Improving a designed minibinder for a DUF3291 domain-containing protein

Our target is a DUF3291 domain-containing protein.

Here is its sequence: MSHRYHLAQVNIARARAPMDHPLMRGFVEQLAPINALAEASPGFVWRLQTEEGDATSIQAFDDPQIIVNLSLWDSLEALRDYVYAGPHLELLKQRKEWMEKVDGPSLALWWLPAGQLPTLEDARRALQSLAERGSTAEAFSFARPFAAPSTQSLPA

And here is the 74-residue minibinder we start from: GNVEMEYIWLFVRYVLEKGDIEDYKRLLKILEEFLEFLEDDDNKDDYDPEERERNIKRLKKLIKILKKKIKEEQ

Predicted structure:
């Protein structure tokens, strides 16, 4: 059966320099392989990207060095499997060289009716909801996930 | 906040729910390395101090749980 809801995921980080700065070259070079891994993963639906194939040129927040990653998955299990198979040790070791922390939540999840795409406004709202209220059915984190509205009829 | 913390909690949830002995060992290594990273003074400014302290405490508890589970599976 096709999934009635898809899981939207946004994550953000603040780059230490503009994407064209030599400091960021290692990060930029990994974007295509990482995005290809996501697209090849079972349950991948969609990701935010420009004509060039990534999202680094999209300014979604007031701070121009905030990088946004927005994607859509057919289940939490699909997203989990992608993350678990990926280069988690590289994230731990490399993040200090390229990225700074953001104030407030850096990742949010929410369910979206199948056939719809998430917007940047949706992503900003989800991160704000987490900051103000913690995990809820409207927006949640991996630490306290919420199930899809799997018994609901989708709107016609 | 930090995206890797979210990924770590995802790993914890998966492994404690459905993991086998090799998953426990993999997660234990990840948590021990991340705990070392969090406790390193060179990295303390990457995190909110209160959040850092809470996460250190939580990681230590989880490491104890994982070590116990690994010992029990032997």

Every structure and outcome you will meet here is a computed prediction, and none is an experimental measurement.

We begin with two replacements in the binder, N2S in the opening loop and F34L in helix 2. Predicted affinity is lower than for the starting design. There, the backbone of N2 hydrogen-bonds to target S106, and F34 rests against target L92. A smaller leucine might cover L92 less well, but the variant cannot be placed reliably on the target, and either replacement could be responsible. We keep the starting design.

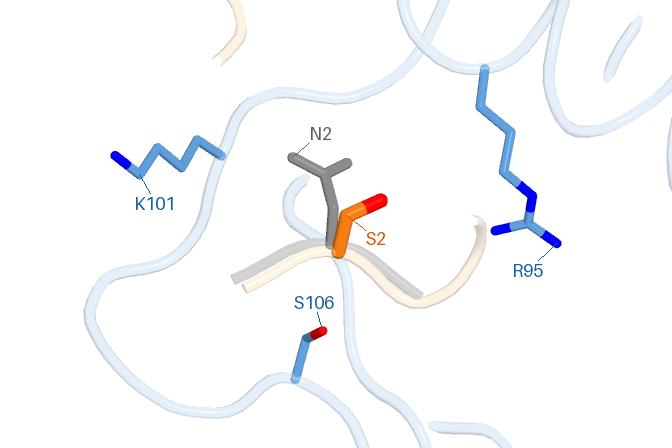
Binder replacement N2S, with the old side chain in gray, the new one in orange, and target R95, K101 and S106 in blue. Here and below, any dashes link polar atoms that lie close in one sampled model; a bond that most other predictions lack is treated as absent in the text.

Next come E4Q and L10V, both in helix 1, which are predicted to make a much looser binder. E4 lies against target L92 and R95 and forms a salt bridge with R95, while L10 sits against target R80 and F142. Glutamine gives up the charge, and valine is shorter and less comfortable in a helix. Either could matter, and with no trustworthy bound structure we cannot see what takes the place of those contacts.

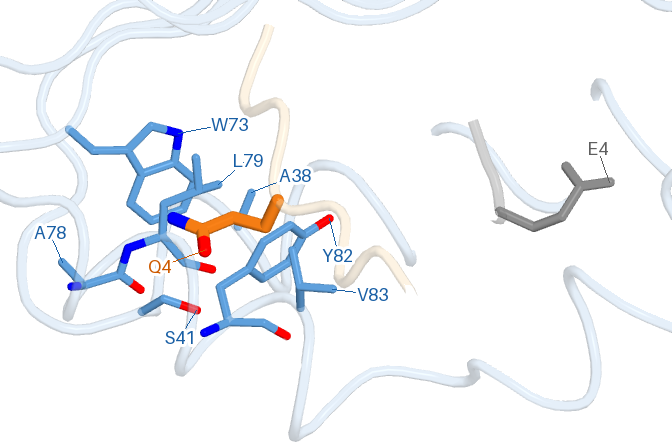
E4Q overlaid on the earlier design's pose, with target residues including A78, L79, Y82 and V83.

With L10A and Y14F, one turn apart on helix 1, the binder is expected to hold the target far less tightly. Both original side chains lean on target R80, and L10 also reaches target F142. Alanine removes most of a nonpolar side chain, and phenylalanine removes a hydroxyl. No dependable complex emerges, and this step cannot separate the two losses.

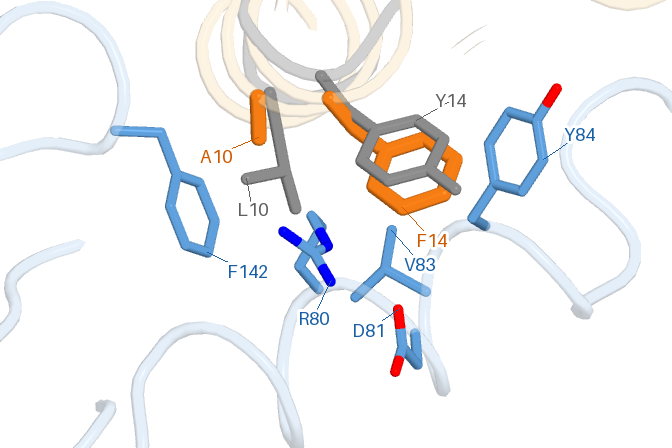
L10A and Y14F overlaid on the earlier design's pose, with target R80, D81, V83, Y84 and F142.

Now take L10Q alone. Its computed affinity is far lower than that of the best design so far, which is still the one we started with. How this variant would dock is uncertain, but this time the loss belongs to one position. A polar amide is presumably a poor substitute for leucine against the ring of target F142 and the hydrocarbon stem of target R80. A need for a full-sized nonpolar side chain would also fit the valine and alanine variants.

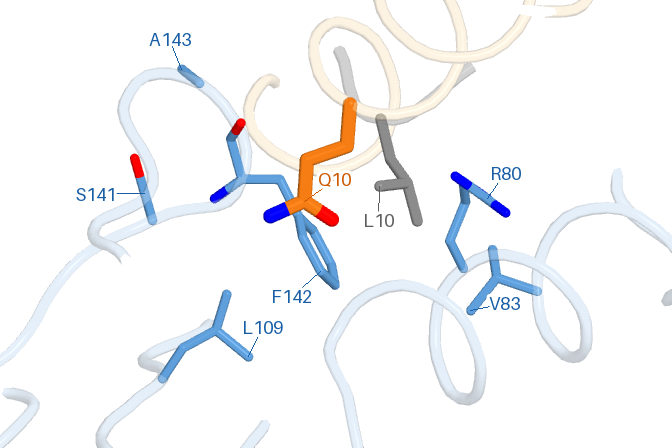
L10Q overlaid on the earlier design's pose, with target residues including R80, V83 and F142.

The next step pairs R13T in helix 1 with R58M in helix 3, and the prediction is a tighter binder. R13 lies against target P145, whereas T13 only grazes target R80. Binder position 58 makes no lasting contact with either side chain. Elsewhere, binder E17 and K18 gain salt bridges to target R80 and E77, respectively, and binder W9 meets target F142, although binder R26 lets go of target Y84. Removing a positive charge near R80 may help, but neither replacement is tested alone. We carry both forward.

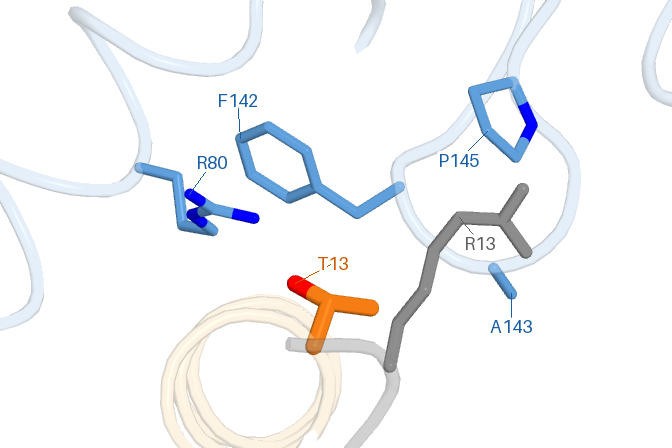
R13T with target R80, F142, A143 and P145.

With F11M, in helix 1, the binder is predicted to hold on about as tightly as before. The F11 ring touches target V83, Y84 and H88, and methionine keeps Y84 and H88. Hydrogen bonds appear elsewhere, including one from binder Y7 to target N11, while the salt bridge from binder K18 to target E77 disappears. A flexible nonpolar side chain seems acceptable here, but it brings no advantage, so F11 stays.

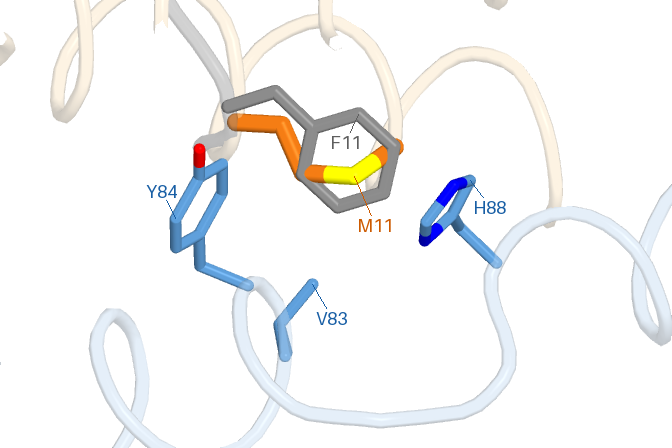
F11M with target V83, Y84 and H88.

Now consider G1S, at the binder's amino terminus, together with E6Q in helix 1. Modelled affinity is lower than for the best design so far. G1 makes backbone-to-backbone hydrogen bonds with target V102 and G104, and E6 rests on target L107 while hydrogen-bonding to the backbone of target F142. The variant has no reliable placement, so its contacts cannot tell us which replacement matters. We set the pair aside.

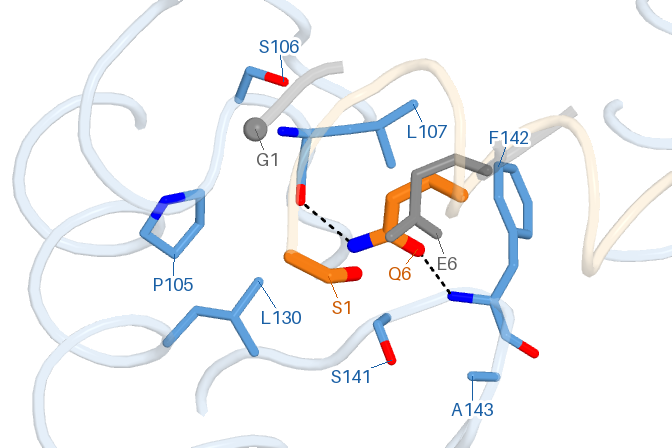
E6Q and G1S with target residues including S106, L107 and F142.

E17D, in helix 1, is expected to make the binder neither tighter nor looser. E17 forms a salt bridge with target R80 but also sits near the like charge of target E77. The shorter aspartate keeps the bridge and avoids that close approach. Binder R26 also regains its hold on target Y84, while binder V3 loses touch with target N11. Either acid apparently serves, and we keep E17.

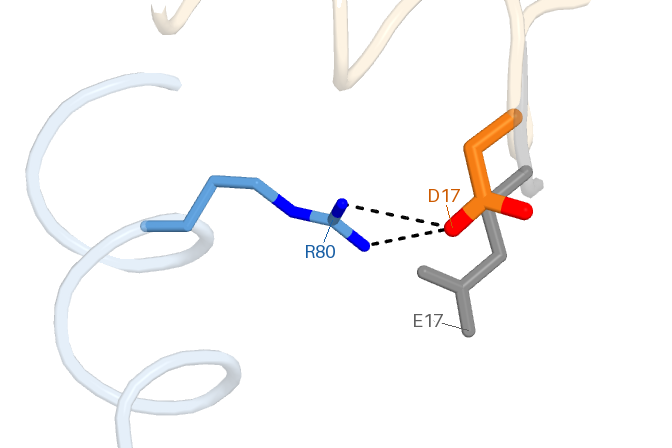
E17D with target R80.

With E4P in helix 1 and F34H in helix 2, predicted binding is far weaker. Both original residues lie against target L92, and the variant yields no convincing complex. Proline restricts the backbone and removes an amide hydrogen, while histidine is smaller and more polar than phenylalanine. Disturbing both partners of L92 may be costly, though we cannot divide the cost between them.

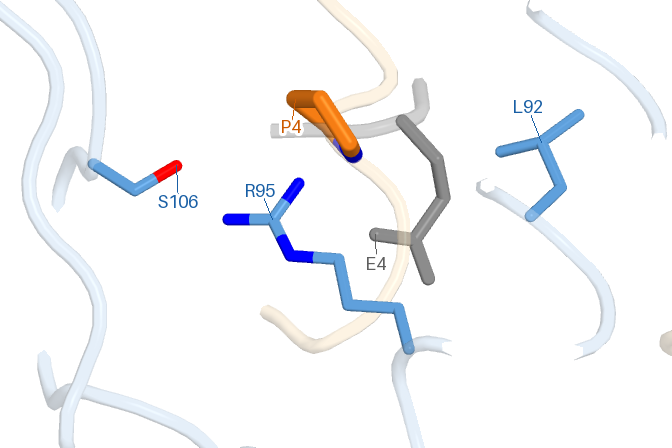
E4P with target L92, R95 and S106.

We move to a binder loop for Y47F. Its computed affinity is lower than that of the best design so far. Y47 only brushes target K101, and the replacement removes just a hydroxyl, yet the bound arrangement becomes uncertain. That faint contact does not explain the result.

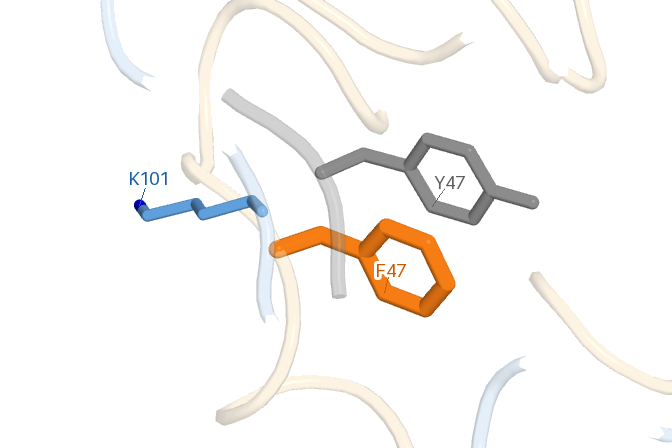
Y47F with target K101.

Back in helix 1, Y7D is predicted to give a much looser binder. Y7 sits against target V83, and in the starting design it also reaches target L107 and F142. We have no dependable structure for the variant, but a reasonable inference is that a short, charged side chain cannot stand in for an aromatic ring on this nonpolar surface.

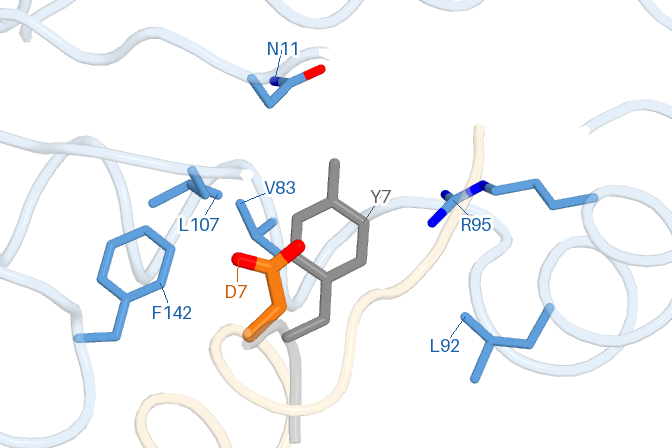
Y7D overlaid on the earlier design's pose, with target residues including V83, L107 and F142.

With G1S at the terminus and T13D in helix 1, the binder is expected to bind less tightly. Position 13 just grazes target R80, before and after. At the terminus, the backbone pairing of G1 with target V102 and G104 gives way to a hydrogen bond from the S1 backbone to target S106. Binder N2 loses its own bond to S106, and binder V3 and F34 come away from target N11 and L92, respectively. The rearranged terminus is a plausible cause, although the aspartate may contribute.

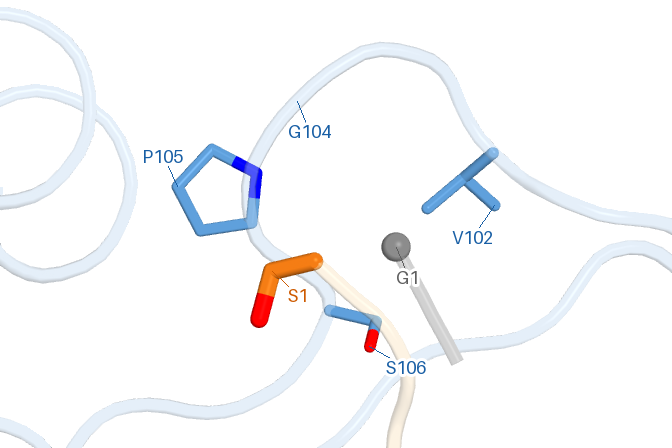
G1S with target V102, G104, P105 and S106.

Next we have V3T and F11P, both in helix 1. Predicted affinity is far below that of the best design so far. V3 contacts target N11 and S106, with a backbone hydrogen bond to S106, and F11 covers target V83, Y84 and H88. Threonine adds polarity, and proline both removes the aromatic ring and risks breaking the helix in its middle. General chemistry points to the proline, but the pair is tested together and gives no credible bound structure.

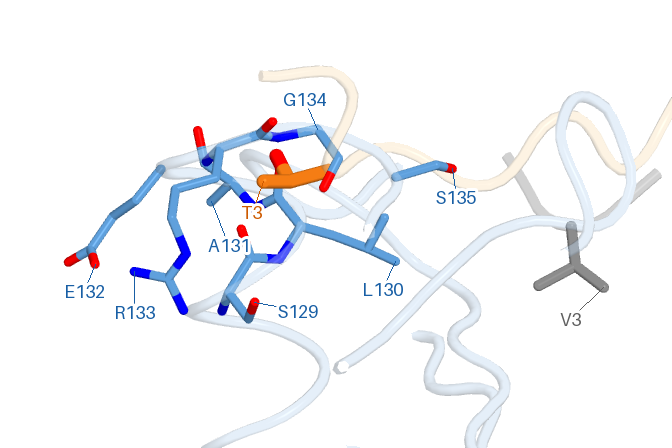
V3T overlaid on the earlier design's pose, with target residues S129 through S135.

L27I, in helix 2, is predicted to make a much tighter binder. L27 has no persistent contact with the target, whereas I27 settles against target L89. Helix 1 adjusts too: binder Y14 gains a hydrogen bond to target D81, and binder V3 shifts its packing from target N11 and S106 to L107. Leucine and isoleucine are the same size and differ in where they branch, so the gain probably comes from shape and from how the helices seat themselves. We carry L27I forward.

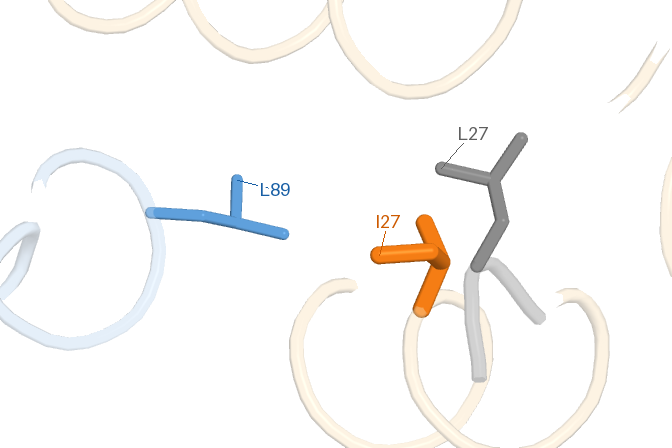
L27I with target L89.

With E6Q alone, added to that design, the binder is modelled as binding more tightly. Glutamine keeps the contact with target L107 and the hydrogen bond to the backbone of target F142. It adds a hydrogen bond to the L107 backbone and a contact with target S141. An amide can both donate and accept hydrogen bonds, which probably suits this exposed backbone better than a carboxylate does. Nearby, binder G1 and N2 gain hydrogen bonds to target S106 and V102, respectively. We keep E6Q.

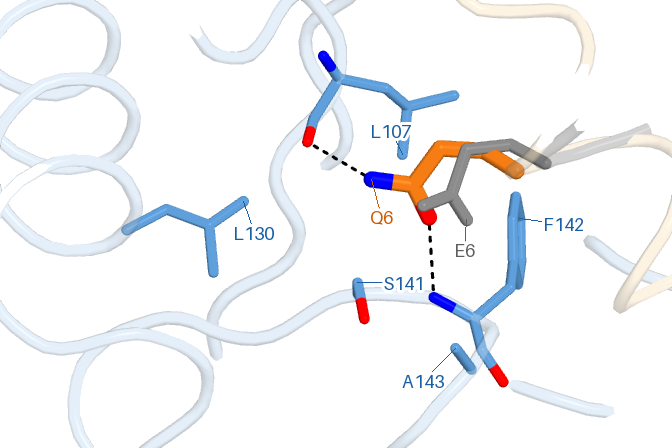
E6Q with target L107, L130, S141, F142 and A143.

Now G1S at the terminus joins F11M in helix 1. Predicted affinity is lower than for the best design so far. S1 pairs with the backbone of target S106, giving up the bonds that G1 makes to target V102 and G104, and binder N2 loses its hold on target R95 and E100. M11 keeps target Y84 and H88 but misses L89 and L91, which F11 now reaches. Every variant containing G1S fares worse, which suggests that glycine's flexibility matters. Still, G1S is never tested alone, and methionine may cost more here than it does in the earlier design.

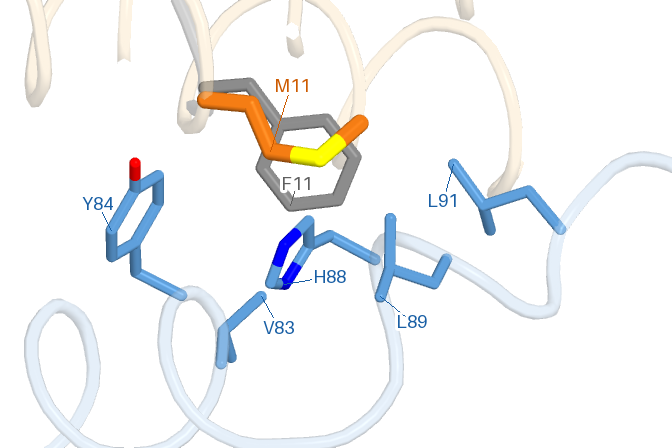
F11M with target V83, Y84, H88, L89 and L91.

The best design overall therefore carries E6Q, R13T, L27I and R58M. It is predicted to bind far better than the starting design, and its interface is modelled with confidence.

Here is its sequence: GNVEMQYIWLFVTYVLEKGDIEDYKRILKILEEFLEFLEDDDNKDDYDPEERERNIKMLKKLIKILKKKIKEEQ

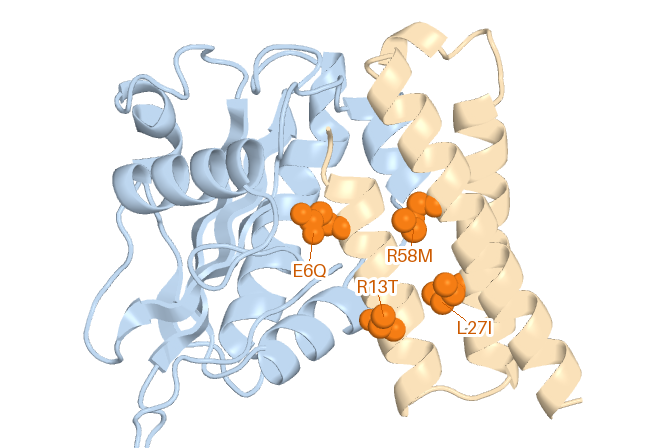
The whole final complex, with the target in pale blue, the binder in pale orange, and the side chains changed by E6Q, R13T, L27I and R58M as orange spheres.

So what does this target want from a binder? The predictions favor a helix with a substantial nonpolar face: an aromatic ring at binder position 7, leucine at 10 and phenylalanine at 11, together covering target V83, Y84, H88, L91, L107 and F142. Alongside it, they favor isoleucine at binder position 27, which meets target L89 when introduced and target Y84 in the final complex. Binder F34 and F37 extend that nonpolar surface over target L92.

Around this core, the favored design pairs binder G1 with the backbone of target V102 and G104, and uses glutamine at binder position 6 to hydrogen-bond with the backbone of target L107 and F142. Its charges complement the target's: binder E4 faces R95, either acid at binder position 17 faces R80, and binder K18 faces E77 and D81. Binder tyrosines Y14 and Y47 supply hydrogen bonds to target D81 and R95, respectively.

The predictions argue most directly against aspartate at binder position 7, glutamine at 10 and removing the hydroxyl at 47. With less certainty, because these replacements come only in pairs, they also argue against serine at position 1, smaller side chains at 10 or 34, and proline in helix 1.